The target is an aspartyl protease with the sequence: MGFTTVEVSLHNPEKPAECRAVNLLADSGAMYSIIPRQILDDLRIKPRWRRKFSLANGQKIERDGSGALYRIGEYEGHAPVIFGEEGDHPILGVTALEAMGLQVDPVSQELKPTELLLL

The starting design is a 68-residue minibinder with the sequence: SRAELIYAIRSYARELRILERFHREMKRRIALGLISPEGEEDADAMFRALHELFSDGRERAKREAANQ

Structure prediction before any mutation:
């Protein structure tokens, strides 16, 4: 399991010429990315589904979700995104990392390509 | 350019395969009792919405490449 902060360019899959840069904690233990709602709204990324979550204290919350294009340097991919609300920590999840073909190396804590061999 | 559109088509196909793998993993965890059964409907709805979005993106890229 690894952690590192990275600057990610986010794009609306339907309007990919527009983008916003965001600093995210890359967390290979989290399945989905959480992005501040204002950034997703600025990109005009539309919510596509809404999901209820149960917190450890029994509280139930709801969050909107959609898809986004993620880019870091030459690496890019489309992956799910959760609309972050006040109090949520912005994170880059494993679905986005895999879509870009990247992983957090747990030794160096750096992003590394995951498709290193064709055998 | 056409090369960029071809790469986009391949990128969407990769993301669809990744999405399908995560959907199967979520369903497996529900079957094992690690996630509540109520989460299955939410997971299915999420998968359908994302699959449609990325499939539409792939089809748009194909049409754009054909028009280049």
């Amino acid at each position: 399991m690894g952690f590192t902060t990275v600057e990610v360019s986010l794009h609306n899959p339907e309007k990919p010429a527009e983008c916003r840069a965001v600093n995210l904690l890359a967390d290979s233990g989290a399945m989905y990315s959480i992005i501040p709602r204002q950034i997703l709204d600025d990109l005009r990324i539309k919510p596509r589904w809404r999901r209820k979550f149960s917190l450890a204290n029994g509280q139930k919350i709801e969050r909107d979700g959609s898809g986004a294009l993620y880019r870091i340097g030459e690496y890019e991919g489309h992956a799910p995104v959760i609309f972050g609300e006040e109090g949520d920590h912005p994170i880059l999840g494993v679905t986005a990392l895999e879509a870009m073909g990247l992983q957090v190396d747990p030794v160096s804590q750096e992003l590394k390509p995951t498709e290193l061999l064709l055998l | 350019s056409r090369a960029e559109l071809i790469y986009a088509i391949r990128s969407y196909a990769r993301e669809l395969r990744i999405l399908e793998r995560f959907h199967r993993e979520m369903k497996r965890r529900i079957a094992l009792g690690l996630i509540s059964p109520e989460g299955e409907e939410d997971a299915d709805a999420m998968f359908r919405a994302l699959h449609e979005l990325f499939s539409d993106g792939r089809e748009r890229a194909k049409r754009e490449a054909a028009n280049q």

All structures and effects on binding are computed, and should be read as plausible estimates rather than measurements.

Trial 1 concerns the binder swaps Y12N and M46I, which together are predicted to hurt binding relative to the starting design, the initial baseline. In that design, Y12 on the binder's first helix hydrogen-bonds to and rests against target H78, while M46 on the second helix lies against target Y32 and W49. The variant cannot be placed reliably on the target. Either the lost aromatic ring or the stiffer, branched isoleucine could be responsible, and neither swap is kept.

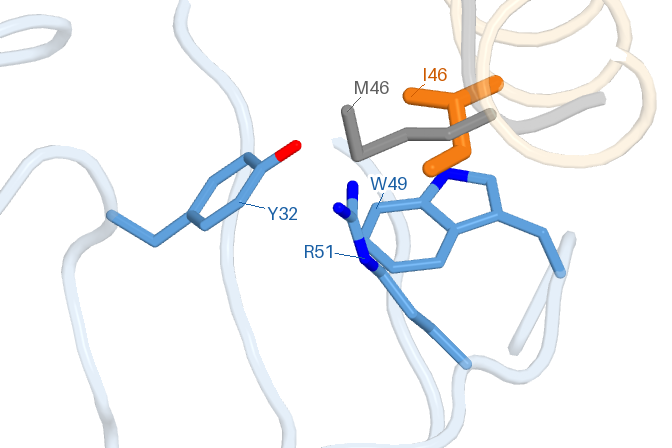
The M46I swap near target Y32, W49 and R51, with the old side chain in gray, the new one in orange and target residues in blue. Only one of the repeated predictions is pictured each time, with dashes for its possible hydrogen bonds; the text counts only contacts that most of the models share.

With F54I in place in trial 2, the target is predicted to be engaged about as well as by the baseline. F54, on the binder's second helix, spans target G67, H78 and A79, whereas isoleucine reaches only H78. Elsewhere, contacts are both gained and lost. A smaller hydrophobic side chain appears adequate but offers no advantage, so F54 stays.

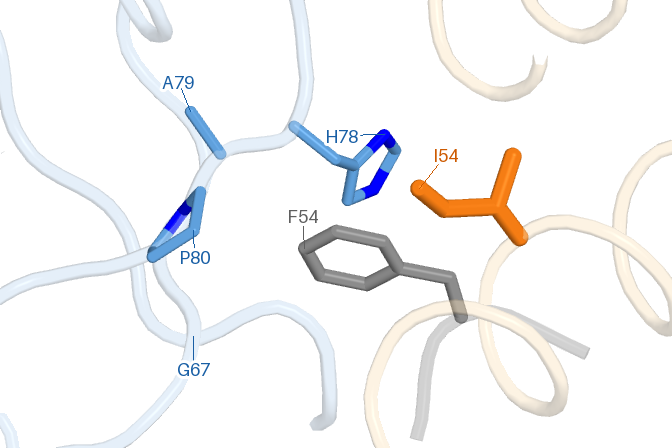
The F54I swap beside target G67, H78, A79 and P80.

Trial 3 is the F54H variant, and the predicted verdict is an impaired binder. No dependable binding arrangement emerges to compare with the phenylalanine's packing against target G67, H78 and A79. Since isoleucine is tolerated and the more polar histidine is not, hydrophobicity probably matters more here than a ring. The baseline is unchanged.

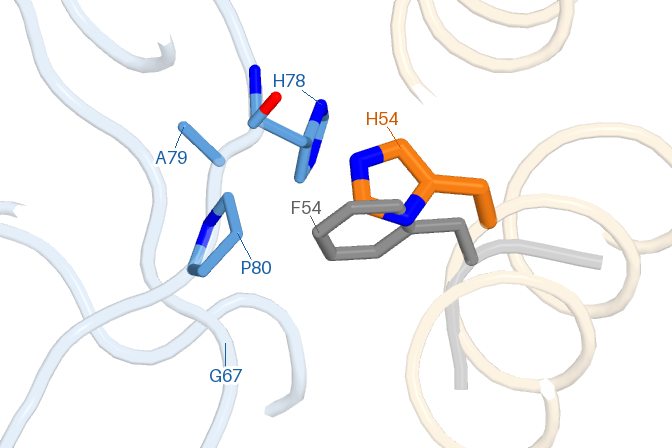
The F54H swap beside target G67, H78, A79 and P80.

Trial 4 turns to E15N and L19F, both on the first helix, which together are expected to help binding. Like the glutamate, N15 touches target G77 and H78 and hydrogen-bonds to the H78 backbone, but it also bonds to the H78 side chain and the backbone of target A99. F19 meets target P80, as leucine does. The shorter, neutral amide may fit better, although the contributions cannot be separated. Both swaps enter the baseline.

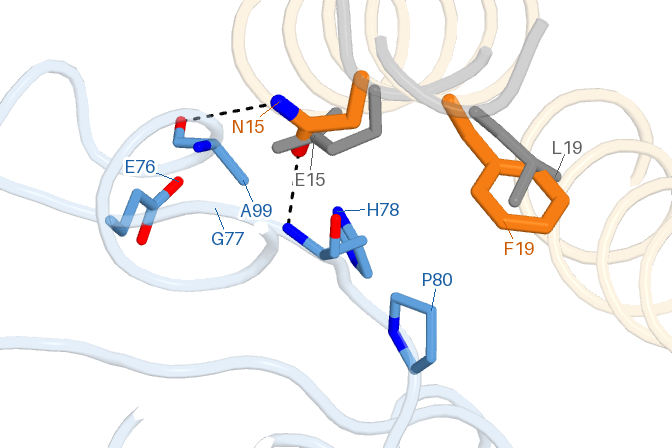
The E15N and L19F swaps with target E76, G77, H78, P80 and A99.

With N15S in trial 5, modelled engagement of the target is better than the baseline's. Serine retains the packing and backbone hydrogen bond at target H78 but gives up the asparagine's other contacts. Meanwhile, binder S11 gains a hydrogen bond to H78, and binder I18 settles against target A99. A smaller side chain may let the helix sit more snugly. S15 is carried forward.

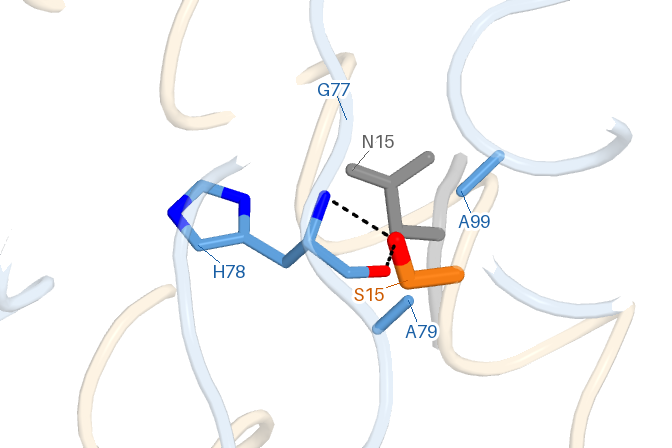
The N15S swap among target G77, H78, A79 and A99.

Trial 6 combines A8Y and A49I, and the computed verdict is a severely impaired binder. In the baseline, A8 on the binder's first helix only grazes target H78, and A49 on the second lies against target W49. The variant has no trustworthy bound structure. Crowding by either larger side chain is a plausible cause, and both alanines stay.

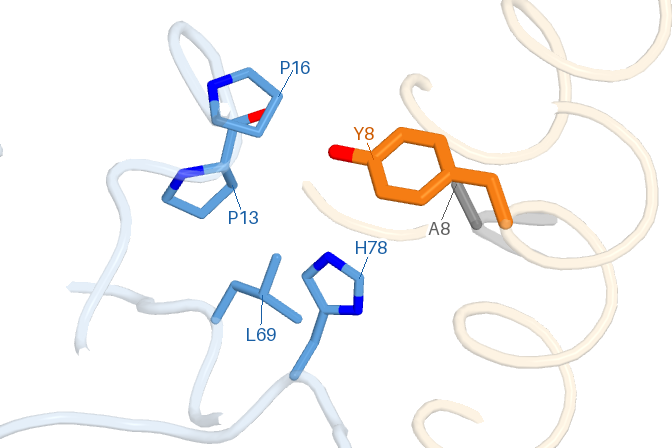
The A8Y swap with target P13, P16, L69 and H78.

Trial 7 concerns S15A, which is predicted to help binding. Alanine still touches target H78 but cannot make the serine's hydrogen bond to its backbone. Binder F19 shifts its packing from target A79 and P80 toward Y32, and binder F54 picks up P80. The hydrogen bond thus seems dispensable, and small size may be what suits position 15. A15 joins the baseline.

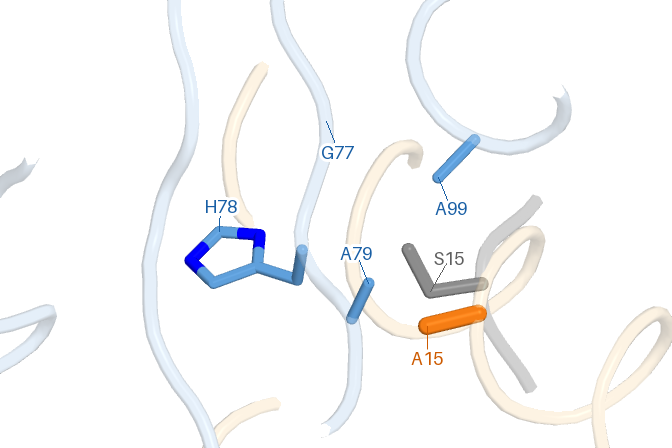
The S15A swap among target G77, H78, A79 and A99.

With A8T and Y12H on the first helix in trial 8, predicted binding is weaker than the baseline's. T8 only brushes target H78, as alanine does, and H12 keeps the tyrosine's packing on that residue. Binder I18 even gains contact with target T95, so the contacts do not explain the decline. Both swaps are dropped.

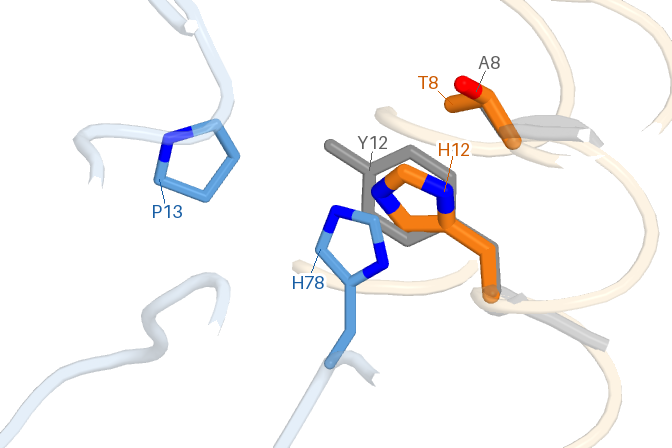
The Y12H and A8T swaps near target P13 and H78.

Trial 9 pairs I18R with M46I, and the predicted verdict is a much poorer binder. In the baseline, binder I18 lies against target E98 and A99, and binder M46 against target Y32, W49 and R51. The variant's position on the target is uncertain. Arginine may be too long and polar for its site despite the nearby glutamate. M46I also features in the decline in trial 1, but is not tested alone. Neither swap is retained.

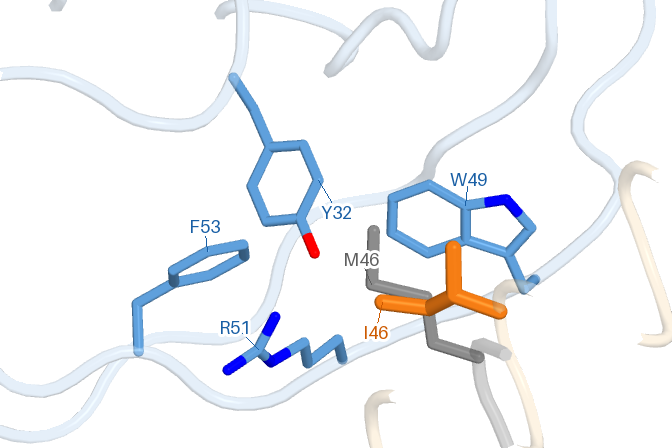
The M46I swap with target Y32, W49, R51 and F53.

Trial 10 takes up L53T on the second helix, which is expected to hurt binding greatly. Threonine still touches target R48, binder D56 gains a salt bridge to that arginine, and binder F19 moves from target Y32 toward A79 and P80. These contacts do not account for so large a loss, though leucine may cover the arginine's nonpolar stem better than the shorter, polar threonine. L53 stays.

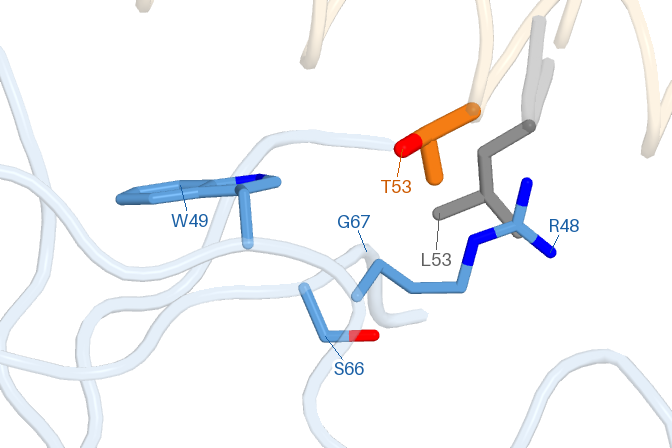
The L53T swap near target R48, W49, S66 and G67.

With Y7R in place in trial 11, the target is predicted to be engaged better than by the baseline. The tyrosine, early in the binder's first helix, has no lasting contact with the target, whereas arginine forms a salt bridge with target E76. A long, positive side chain reaching this acidic neighbour probably explains the gain. R7 is carried forward.

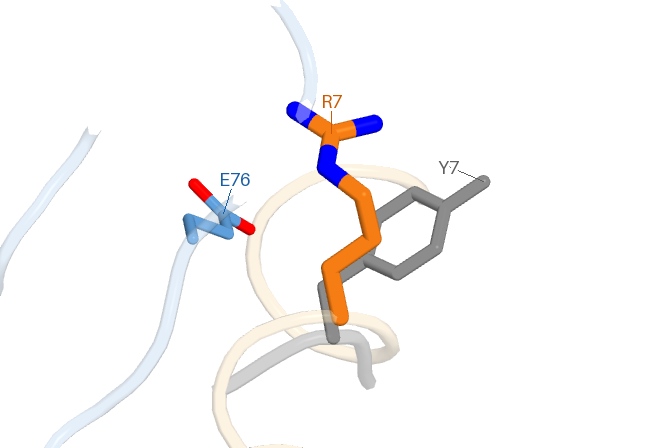
The Y7R swap beside target E76.

Trial 12 combines F19L and D56E, and the computed verdict is an improved binder. Restoring the starting leucine removes the phenylalanine's packing against target Y32 and P80, leaving position 19 without a consistent partner. Neither acidic residue at position 56, on the second helix, holds a stable target contact. The contacts leave the gain unexplained, and neither swap can be credited alone. Both enter the baseline.

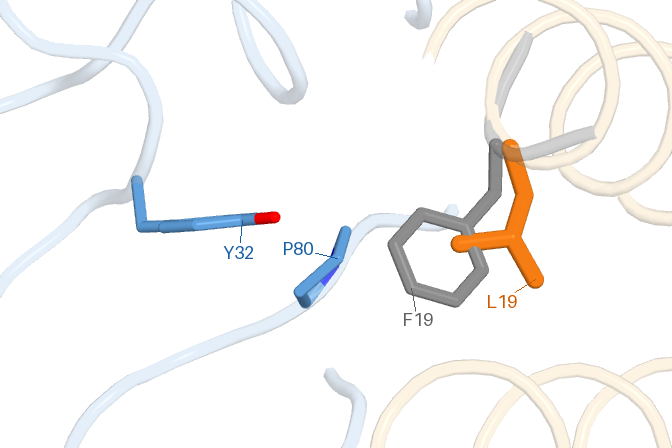
The F19L swap near target Y32 and P80.

Trial 13 concerns R60I, which leaves predicted binding essentially unchanged. The arginine, late in the binder's second helix, only skims target E14, and isoleucine makes no persistent contact. The position appears too peripheral for its charge to matter much, and the baseline keeps R60.

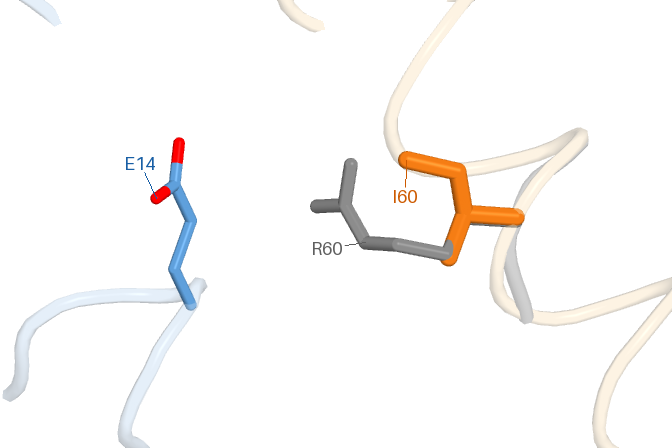
The R60I swap near target E14.

With M46E in trial 14, modelled engagement is about equal to the baseline's. Glutamate preserves the methionine's packing against target Y32 and W49, hydrogen-bonds to Y32 and forms a salt bridge with target R51. Among other shifts, binder A49 loses target W49, binder F54 loses target H78, and binder E38 loses its salt bridge to target K60. These losses, or the cost of partly burying a charge, may offset the new bonds. M46 stays.

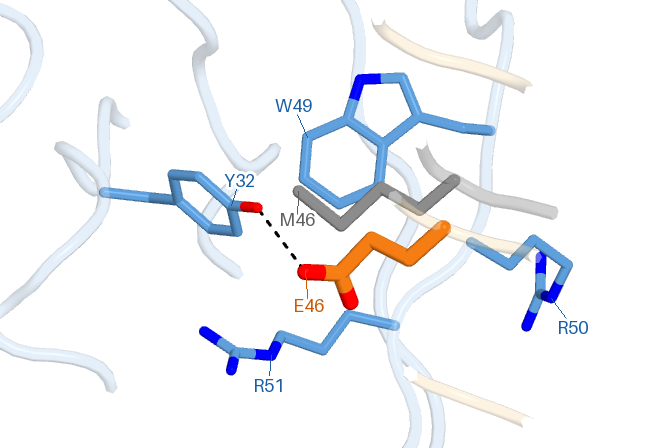
The M46E swap with target Y32, W49, R50 and R51.

Trial 15 is the Y12T variant, and the predicted verdict is an impaired binder. Threonine still touches target H78 but lacks the tyrosine's hydrogen bond to it. The reach and broad ring of tyrosine probably suit this histidine, a reading consistent with the paired swaps of trials 1 and 8. Y12 is retained.

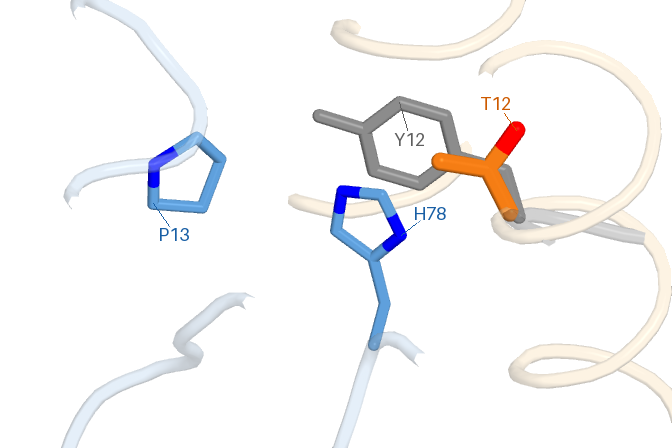
The Y12T swap near target P13 and H78.

Trial 16 turns to E38D and F54G, which together are expected to hurt binding severely. In the baseline, E38 in the binder's loop forms a salt bridge with target K60, and binder F54 covers target G67, H78 and A79. No reliable complex is obtained for the variant. Glycine removes the hydrophobic side chain and may loosen the helix, while aspartate shortens the acid's reach, so either could contribute. Neither swap is kept.

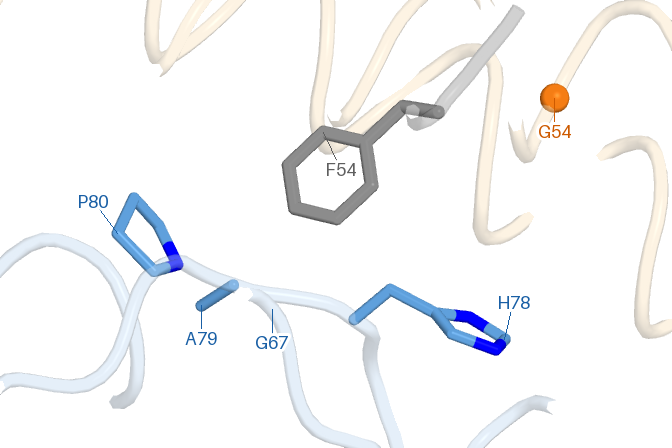
The F54G swap beside target G67, H78, A79 and P80.

The best design overall is that of trial 12, which is predicted to bind far better than the start. It differs from the start by Y7R, E15A and D56E, and has the sequence: SRAELIRAIRSYARALRILERFHREMKRRIALGLISPEGEEDADAMFRALHELFSEGRERAKREAANQ

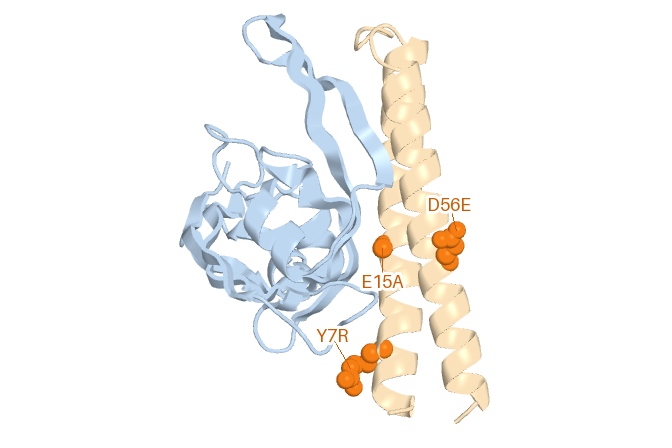
The whole final complex, with the target in pale blue, the binder in pale orange and the side chains that differ from the start as orange spheres.

The predictions favor a binder that surrounds target H78, with tyrosine at position 12, a hydrogen-bonding serine at 11, a small residue at 15 (alanine is the best tried) and a hydrophobic one at 54, where phenylalanine and isoleucine both serve. Along the second helix, they favor leucine at 53 against target R48. Binder M46, A49 and L50 gather around target W49, with glutamate an equivalent option at 46.

On the first helix, arginine is favored at position 7, opposite target E76. The best model also places binder I18 against target E98 and A99 and binder F22 against target M31 and T95, with salt bridges from binder R21 to target E98 and from binder E38 to target K60, although no single swap tests these contacts.

The predictions argue against threonine at 12 or 53 and histidine at 54. Paired swaps suggest, less certainly, avoiding larger residues at 8 and 49, arginine at 18, isoleucine at 46 and glycine at 54. Added hydrogen bonds and salt bridges do not reliably improve predicted binding, and appear most useful where they leave the existing packing intact.